# Pairing a strand with a quinol monooxygenase: a minibinder case study

The target is a putative quinol monooxygenase from Micrococcaceae, and the sequence shown may be a single domain of it. The binder is a 63-residue miniprotein. Every structure and every binding effect described here is computed, and nothing has been measured.

Target sequence: MPVFTAKAGHEATLHEALLGLQSLSRKDTGCLEYTVFSDDQRPGTFVLIEGWVRHTDLEAHNEEVHVKEFVNGVQPLLAVPFSVTPLTPLV

Starting design: SLSPAELARRRRRLRAAREFARLRFPDATSVTLVFEDDGSFEFYIDGIQYSNPEELDDFAESQ

Computed backbone of the complex, before any changes:
Amino acid sequence: MPVFTAKAGHEATLHEALLGLQSLSRKDTGCLEYTVFSDDQRPGTFVLIEGWVRHTDLEAHNEEVHVKEFVNGVQPLLAVPFSVTPLTPLV
Amino acid sequence: SLSPAELARRRRRLRAAREFARLRFPDATSVTLVFEDDGSFEFYIDGIQYSNPEELDDFAESQ
């Protein structure tokens, strides 16, 4: 699970990306809650709260194109991006 | 489909989950509740399932 802390200077861009994810995810079947909060104690860090009617709805959400596009686009905005090694699978 | 009362109850648990996580896991950036048809739920903090989700119900009653 990525930590939603922006690189310095990318805070507004990460926030906008998360708000886009929020807006689209709220329309996914079974979504009870999908809300991004700014962390007052950690500027540039955002907290995601989500709730799903059933596990299969969450699984379907994770396969949505808008979610996959968010995941691909967000990594360069994060202070702690995923580690990538050519010979080792992503964790 | 869920009744309006059941939806309200699930949303109340979600609000309690946010507050619980804020107090007990202040470094967390992701909180997820996933409900089941039998009325139980799974509670995840940063993608890790919390072993005692019933603590959330006790916490909610204390609020």
């Amino acid at each position: 699970m990525p930590v939603f802390t922006a690189k310095a200077g990318h805070e507004a861009t990460l926030h906008e990306a998360l708000l886009g994810l929020q807006s689209l995810s709220r329309k996914d079947t079974g979504c009870l809650e999908y809300t991004v909060f700014s962390d007052d104690q950690r500027p540039g860090t955002f907290v995601l709260i989500e709730g799903w009617v059933r596990h299969t709805d969450l699984e379907a959400h994770n396969e949505e194109v808008h979610v996959k596009e968010f995941v691909n686009g967000v990594q360069p905005l994060l202070a702690v991006p995923f580690s990538v090694t050519p010979l080792t699978p992503l964790v | 489909s869920l009744s309006p009362a059941e939806l309200a109850r699930r949303r109340r648990r979600l609000r309690a989950a946010r507050e619980f996580a804020r107090l007990r896991f202040p470094d967390a950036t992701s909180v997820t509740l996933v409900f089941e048809d039998d009325g139980s739920f799974e509670f995840y903090i940063d993608g890790i399932q919390y072993s005692n989700p019933e603590e959330l119900d006790d916490f909610a009653e204390s609020q």

The starting design meets the target mainly through its first strand and first helix. Strand 1 lies alongside a target strand, and the backbones of Thr29, Val31, Leu33 and Phe35 hydrogen-bond with those of the target's Leu48, Glu50 and Trp52. Between these anchors, the Val31 side chain rests on the target's Ile49, Thr32 on Glu50, Val34 on Arg54 and His55, and Phe35 on Leu32. Ser30 touches the target's Met1.

Helix 1 covers the neighboring surface. The side chains of Arg10 and Arg11 hydrogen-bond to the target's backbone at Val53 and Leu32 respectively, and Arg10 also lies against the Leu32 side chain. Leu14 sits on the target's Glu33 and Gly51, and Arg18 on Phe37 and Ile49.

Charges frame the edges. Binder Asp27 forms a salt bridge with the target's Arg42, which also receives backbone hydrogen bonds from the loop at Pro26, Asp27 and Ala28. Asp37 pairs with the target's Arg54, and Glu42 hydrogen-bonds to His55. This design is the first reference, the design against which each mutant is judged.

## R18N and F35M

These replacements fall on helix 1 and strand 1. The mutant is expected to be a weaker binder, so the reference stays as it is. Arg18 spans the target's Phe37 and Ile49, whereas Asn18 keeps only Ile49, probably because its side chain is shorter. Met35 retains both the contact with the target's Leu32 and the backbone pairing with Trp52. Elsewhere, Arg10 comes off Leu32 and the Asp27 salt bridge with Arg42 disappears, while Arg11 gains Leu32 and Thr32 gains Leu58. The two replacements cannot be separated.

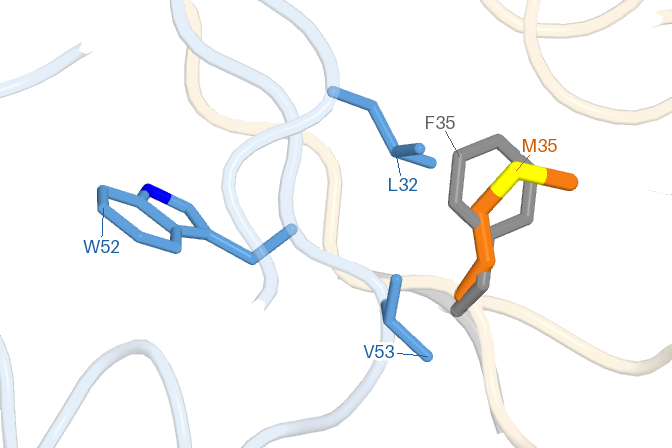
Close-up of F35M near the target's Leu32, Trp52 and Val53, with the old side chain in gray, the new one in orange and the target's residues in blue. Only one of the repeated predictions is pictured each time, with dashes for its possible hydrogen bonds; the description keeps to bonds found in a majority of the models.

## R18K and D37I

One replacement is on helix 1, the other in the loop after strand 1. Together they are expected to give a weaker binder, and neither is kept. Lys18 still reaches the target's Ile49 but no longer Phe37. Ile37 rests against the target's Arg54 in place of the salt bridge Asp37 makes there; an uncharged side chain cannot replace that pairing, which may account for part of the loss. Thr32 gains a hydrogen bond to Glu50, evidently without making up the difference.

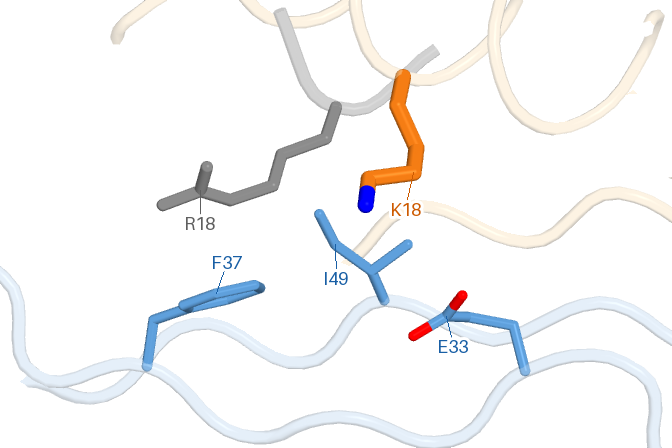
Close-up of R18K near the target's Glu33, Phe37 and Ile49.

## S30T and A60V

Position 30 is on strand 1, and position 60 is on helix 2, away from the target. The mutant is expected to bind about as strongly as the reference, which is therefore unchanged. Thr30 keeps Ser30's contact with the target's Met1 and adds one with Leu48, perhaps through its extra methyl group. Residue 60 has no steady contact with either side chain. Thr32 also gains a hydrogen bond to the target's Glu50, yet these additions bring no predicted benefit.

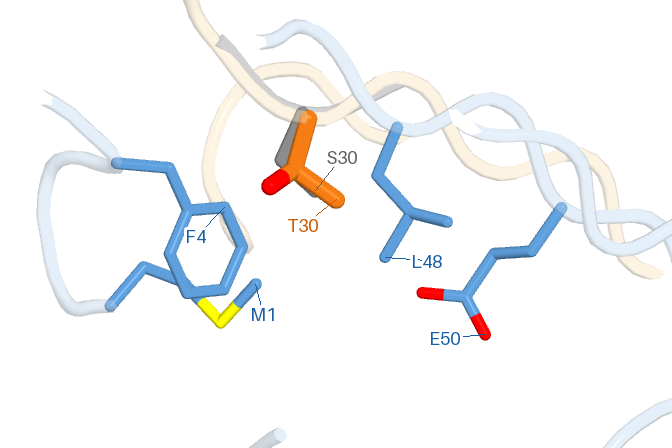
Close-up of S30T near the target's Met1, Phe4, Leu48 and Glu50.

## D27K, T32Y, D37E and Y44A

These replacements touch two loops and both strands. The mutant is expected to be a much weaker binder, and the reference holds. In the reference, Asp27 pairs with the target's Arg42, Thr32 lies on Glu50, Asp37 pairs with Arg54, and Tyr44 only grazes His55. The mutant has no reliable predicted placement, so its contacts cannot be compared one by one. A plausible contributor is Lys27, which would set a positive charge near Arg42, but the other replacements may matter as much.

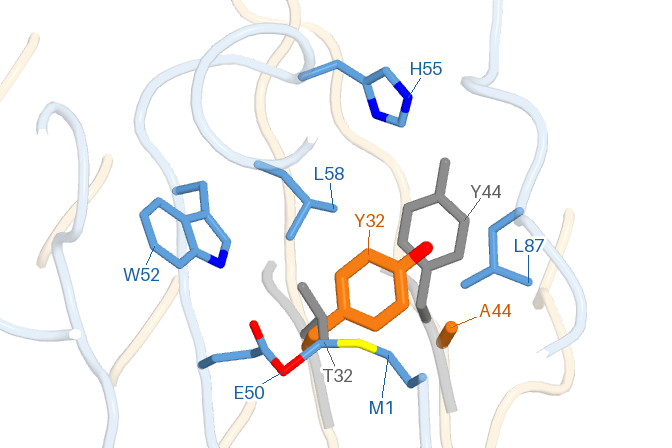
Close-up of T32Y and Y44A with the target's Met1, Glu50, Trp52, His55, Leu58 and Leu87.

## L33Y and F35E

Both replacements are on strand 1. The mutant is expected to be a far weaker binder and is set aside. Tyr33 preserves the backbone pairing with the target's Glu50 and Trp52, and Glu35 preserves its own with Trp52. What goes is the contact between the Phe35 side chain and the target's Leu32, a hydrophobic partner that a charged glutamate likely suits poorly. Thr32 picks up Leu58. An intact strand pairing is evidently not sufficient, though the pair leaves open which replacement costs more.

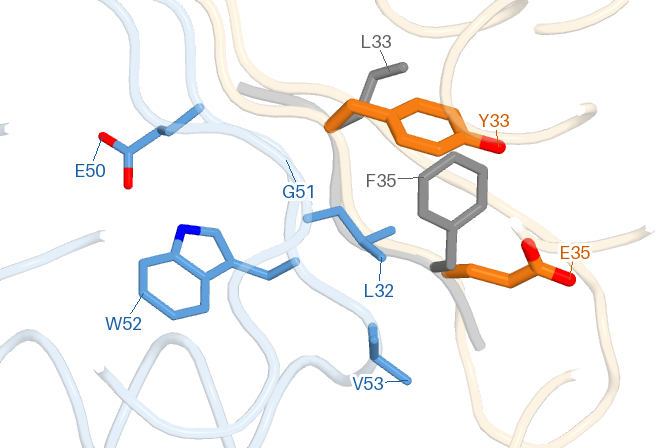
Close-up of F35E and L33Y near the target's Leu32, Glu50, Gly51, Trp52 and Val53.

## V31N and L33V

Two more strand 1 side chains change here. The result is expected to be a weaker binder, leaving the reference in place. The listed contacts are the same before and after: residue 31 pairs with the backbone of the target's Leu48 and Glu50 and sits on Ile49, and residue 33 pairs with Glu50 and Trp52. The contacts therefore do not explain the loss. One possibility is that polar Asn31 is a poorer neighbor for hydrophobic Ile49, but L33V could also contribute.

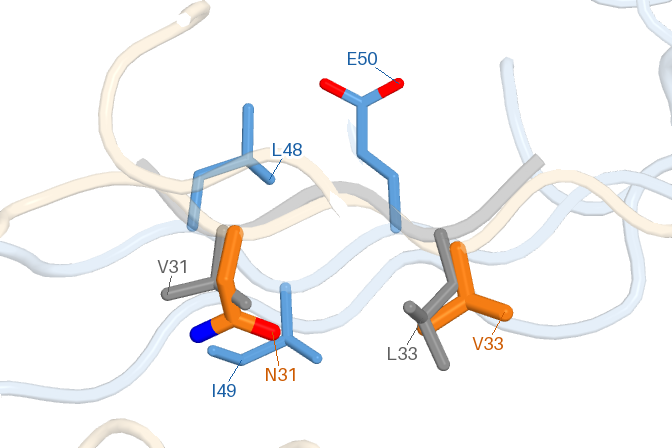
Close-up of V31N and L33V near the target's Leu48, Ile49 and Glu50.

## R18Y, D27E, S30E and V34F

This mutant changes helix 1, the loop before strand 1, and two strand positions. It is expected to be a much weaker binder, and none of its replacements is retained. Several contacts actually grow: Tyr18 adds the target's Val47 to Phe37 and Ile49, and Phe34 adds Trp52 and Leu58 to Arg54 and His55. Against that, Glu27 keeps a backbone hydrogen bond to Arg42 but not the salt bridge, and Arg10 leaves Leu32. Glu30 also comes close to the target's Glu50, where like charges should repel. That may help explain the result, though the replacements are not tested apart.

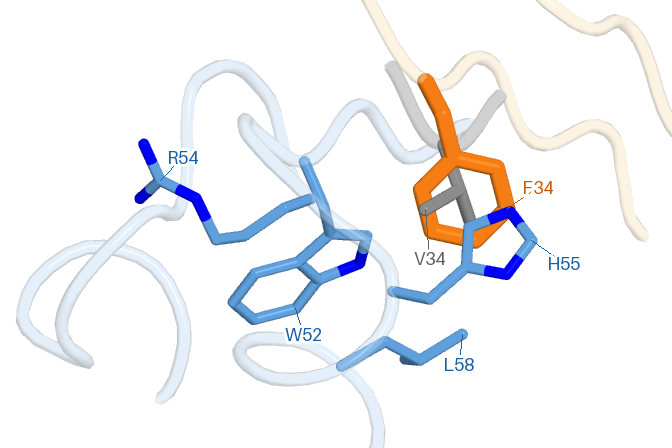
Close-up of V34F near the target's Trp52, Arg54, His55 and Leu58.

## V31I

This single replacement is in the middle of strand 1. The mutant is expected to be a stronger binder, and it becomes the new reference. Ile31 makes the same contacts as Val31: backbone pairing with the target's Leu48 and Glu50, and side-chain contact with Ile49. Because nothing else changes, the predicted gain belongs to this replacement. The likeliest reason is size, since isoleucine offers slightly more hydrophobic surface to Ile49.

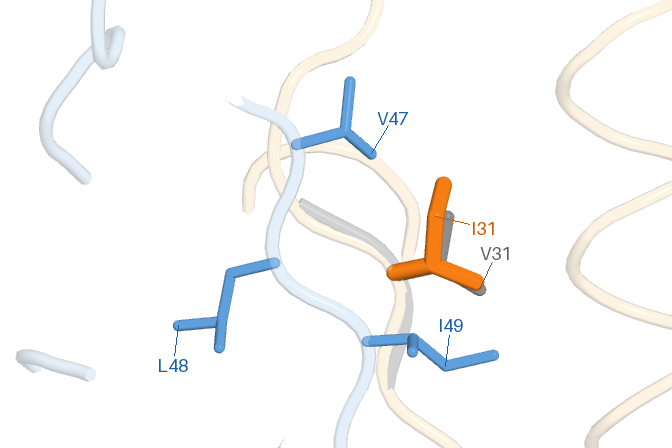
Close-up of V31I near the target's Val47, Leu48 and Ile49.

## R11K, T29Q, S30F and F41Y

Added to V31I, these replacements fall on helix 1, the loop before strand 1, and strands 1 and 2. The mutant is expected to be a stronger binder, and all four are carried forward. Lys11 hydrogen-bonds to the target's backbone at Leu32, where Arg11 has no steady contact in the reference. The Thr29 side chain bonds to the backbone of Phe4; Gln29 does so at Val3, Phe4 and Phe46, and also touches Pro2, Phe4 and Thr45. Ser30 meets only Met1, whereas Phe30 lies on Phe4, Leu48, Pro89 and Leu90.

Residue 41 has no steady contact before or after, and Asp27 loses its backbone hydrogen bond to Arg42. The larger side chains at 29 and 30 probably help by covering more of the target, but the gain belongs to the set.

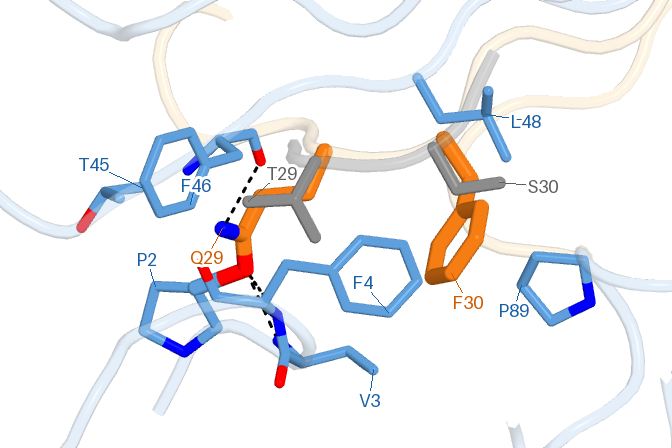
Close-up of T29Q and S30F near the target's Pro2, Val3, Phe4, Thr45, Phe46, Leu48 and Pro89.

## R10Y, K11Q, L33F and D37E

Helix 1 changes twice here, along with strand 1 and the loop after it. The mutant is expected to be a much weaker binder, so the reference remains. Tyr10 stays on the target's Leu32 but loses the side-chain hydrogen bond to the backbone of Val53, and Gln11 loses the one Lys11 makes at Leu32. Phe33 keeps its backbone pairing, and Glu37 keeps the salt bridge with Arg54. The Asp27 salt bridge with Arg42 and Leu14's contact with Ile49 also go. The loss of polar anchors on helix 1 is a reasonable partial explanation, but L33F and D37E are not cleared.

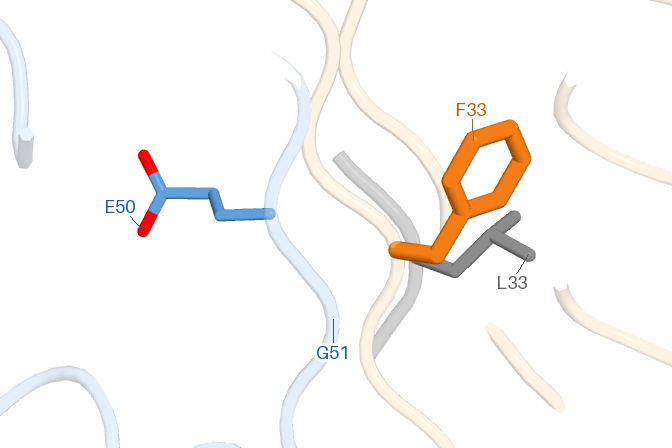
Close-up of L33F near the target's Glu50 and Gly51.

## I31F

Position 31 on strand 1 changes again, this time alone and from isoleucine. The mutant is expected to be about as strong a binder as the reference, which is kept. Phe31 adds the target's Val47 to Ile49 and maintains the backbone pairing with Leu48 and Glu50. Meanwhile Lys11 loses its hydrogen bond to the backbone of Leu32, and Leu14 loses Ile49. The larger aromatic side chain seems to gain contact locally while helix 1 gives some up, which would fit a level outcome.

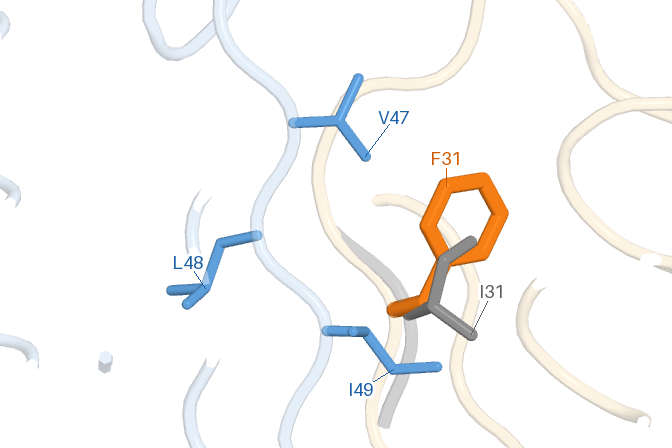
Close-up of I31F near the target's Val47, Leu48 and Ile49.

## I45L and E54A

These replacements lie on strand 2 and helix 2, and neither residue has a steady target contact before or after. The mutant is nevertheless expected to be a stronger binder, and both replacements join the reference. The one recorded change at the interface is next door, where binder Asp46 now touches the target's Val3. That contact alone does not explain the gain, and the two replacements cannot be told apart.

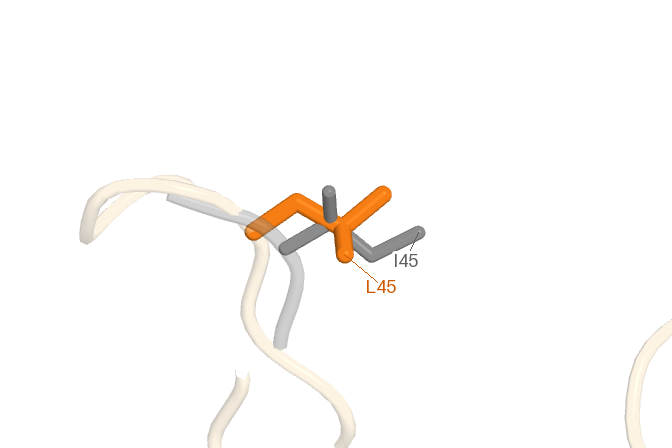
Close-up of I45L, with no target residue close enough to be drawn.

## R10S and D46L

One replacement is on helix 1, the other in the loop after strand 2. The mutant is expected to be a far weaker binder, and the reference stands. Arg10 covers the target's Leu32 and hydrogen-bonds to the backbone of Val53, while Asp46 touches Val3. No dependable placement is predicted for the mutant, so the new contacts are unknown. Serine is much smaller than arginine and probably cannot do the same work, but D46L may share in the loss.

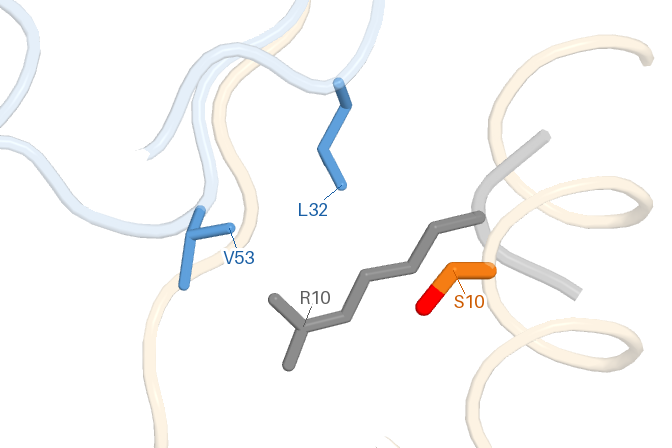
Close-up of R10S near the target's Leu32 and Val53, with the mutant laid onto the earlier design's pose.

## R10L

Here position 10 on helix 1 changes by itself. The mutant is expected to be a weaker binder, so Arg10 stays. Leu10 still lies on the target's Leu32, but the side-chain hydrogen bond to the backbone of Val53 is gone. Leucine cannot form such a bond, which offers a simple reason for the loss. Small shifts accompany it: Arg18 gains Ile49 and Val34 gains Arg54, while Leu14 leaves Ile49 and Gln29 leaves Val3.

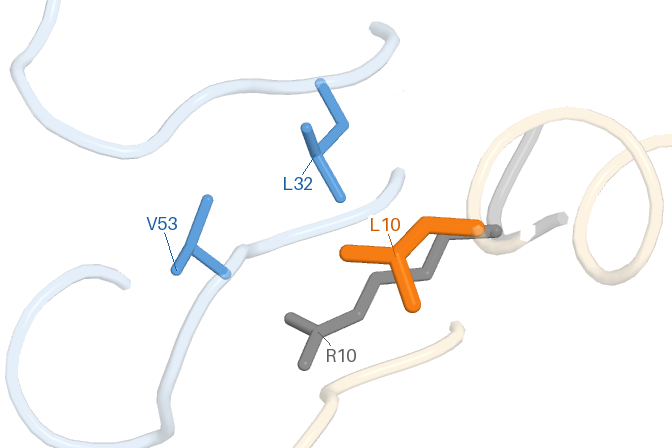
Close-up of R10L near the target's Leu32 and Val53.

## L2F, D27R, I31E and Y44E

The replacements are spread over the N-terminal segment, the loop before strand 1, and both strands. The mutant is expected to be a much weaker binder, and the reference does not change. Ile31 is the most engaged of the four original residues, resting on the target's Ile49; Leu2, Asp27 and Tyr44 make only marginal contacts. With no trustworthy pose for the mutant, the cause stays open. A charged Glu31 against hydrophobic Ile49 is one likely contributor.

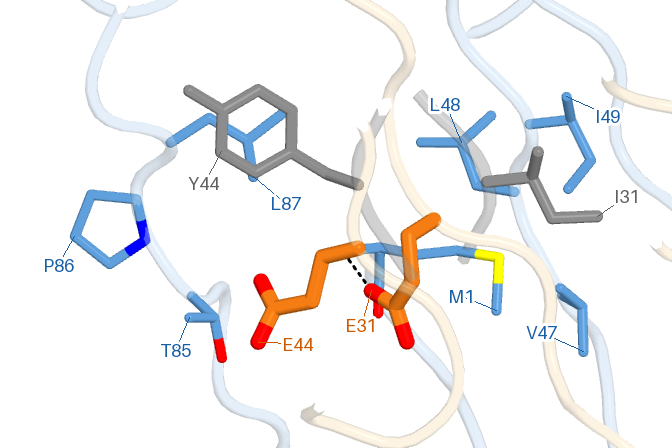
Close-up of I31E and Y44E with the target's Met1, Val47, Leu48, Ile49, Thr85, Pro86 and Leu87.

## L14Y, R18Y, F30Y and E42H

Two helix 1 residues change, with one on each strand. The mutant is expected to be a far weaker binder and is not adopted. In the reference, Leu14 sits on the target's Glu33, Ile49 and Gly51, Arg18 on Phe37, and Phe30 on Phe4, Leu48, Glu50 and Leu90; Glu42 is at the margin near His55. The mutant's placement is too uncertain to read. Tyr14 is considerably bulkier than leucine and may not fit the same space, but no single replacement can be blamed.

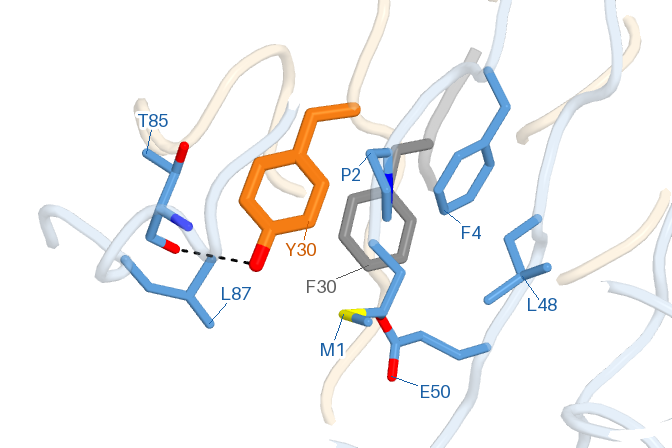
Close-up of F30Y with the target's Met1, Pro2, Phe4, Leu48, Glu50, Thr85 and Leu87.

## R18Y, T32D, L33F and D37N

This mutant alters helix 1, two neighboring strand 1 residues, and the loop beyond. It is expected to be a much weaker binder, and the reference is retained. Thr32 lies on the target's Glu50 and hydrogen-bonds to it, and Asp37 holds its salt bridge with Arg54. The mutant again lacks a reliable pose. Asp32 would bring a negative charge toward Glu50, a probable source of repulsion, though the other three replacements remain possible causes.

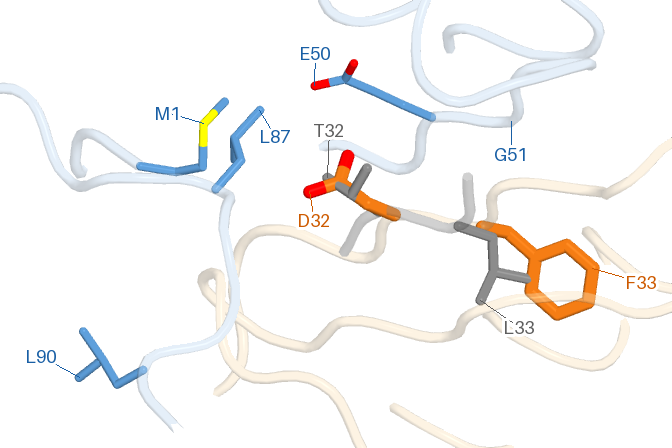
Close-up of L33F and T32D with the target's Met1, Glu50, Gly51, Leu87 and Leu90.

## L2F and A28G

These replacements are in the N-terminal segment and the loop before strand 1. The mutant is expected to be a far weaker binder, and the reference is kept. Leu2 lightly touches the target's Leu32 and Val53, while Phe2 settles on Val53. Gly28 loses Ala28's slight contact with Val47. Farther off, Lys11 loses its hydrogen bond to the backbone of Leu32, Leu14 loses Ile49, and Gln29 loses Phe4, while Arg18 gains Ile49. The larger Phe2 may disturb helix 1, but the contacts do not settle which replacement is responsible.

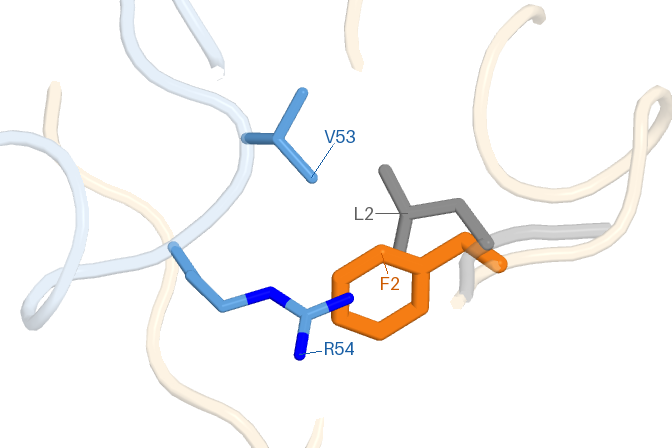
Close-up of L2F near the target's Val53 and Arg54, with the old binder laid onto the new pose.

## R10M, D37Q, Y44H and G47W

The changes fall on helix 1, strand 2 and two loops. The mutant is expected to be a much weaker binder, and the reference stands. It puts at risk Arg10's contacts with the target's Leu32 and Val53 and Asp37's salt bridge with Arg54; Tyr44 only brushes His55, and Gly47 touches nothing steadily. No dependable pose is available. Neutral Gln37 cannot form a salt bridge, which probably contributes, but the share of each replacement is unknown.

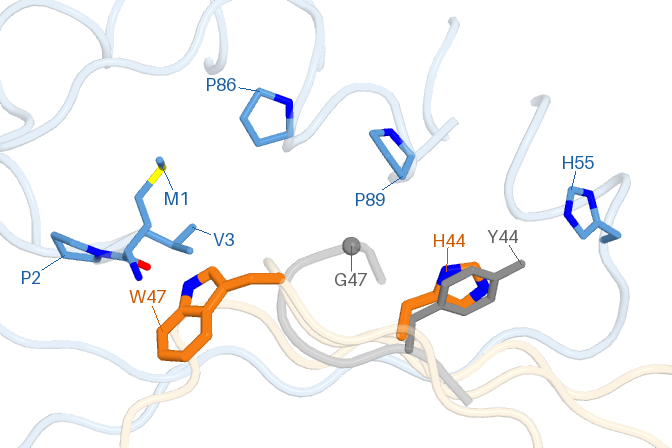
Close-up of G47W and Y44H with the target's Met1, Pro2, Val3, His55, Pro86 and Pro89, with the mutant laid onto the earlier design's pose.

## The best design

The best design carries V31I, then R11K, T29Q, S30F and F41Y, then I45L and E54A. It is expected to be a far stronger binder than the starting design.

Final design: SLSPAELARRKRRLRAAREFARLRFPDAQFITLVFEDDGSYEFYLDGIQYSNPAELDDFAESQ

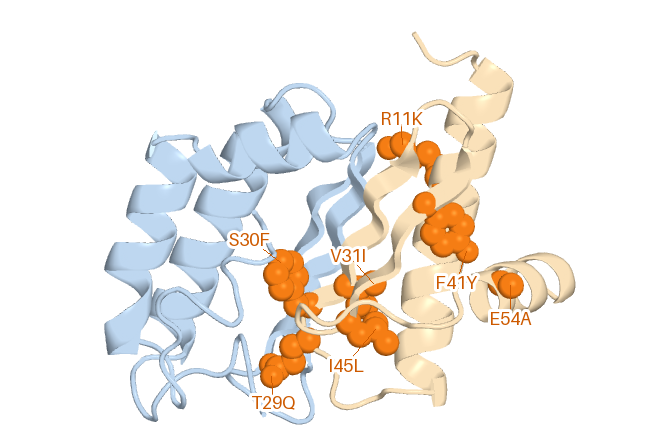
The whole final complex, with the target in pale blue, the binder in pale orange, and the side chains that differ from the start as orange spheres.

## What this target wants from a binder

The predictions favor a strand paired with the target's Leu48, Glu50 and Trp52, backed by a helix over Leu32 and Ile49. The clearest lessons come from single replacements. Position 31 favors a hydrophobic side chain against Ile49: isoleucine is expected to beat valine, and phenylalanine to match isoleucine. Position 10 favors arginine, which covers Leu32 and also hydrogen-bonds to the backbone of Val53; leucine does only the first.

Other preferences are less certain because replacements came together. Gln29 and Phe30, which reach the target's N-terminal segment, and Lys11, which bonds at Leu32, all belong to a favorable set. Leu33, Phe35 and Arg18 are kept because every mutant changing them is expected to be weaker, but never on the evidence of one replacement alone. The same holds for Asp37 opposite Arg54, where even glutamate, which can keep the salt bridge, appears only in weaker mutants.

The predictions advise against acidic side chains at positions 30 to 32, close to Glu50 and Ile49, and against positive charge at position 27 near Arg42. They also give little reason to trust added contact by itself, since a mutant can touch more of the target and still be expected to bind less well. Finally, I45L and E54A show that residues away from the interface can matter in the predictions for reasons the contacts do not reveal.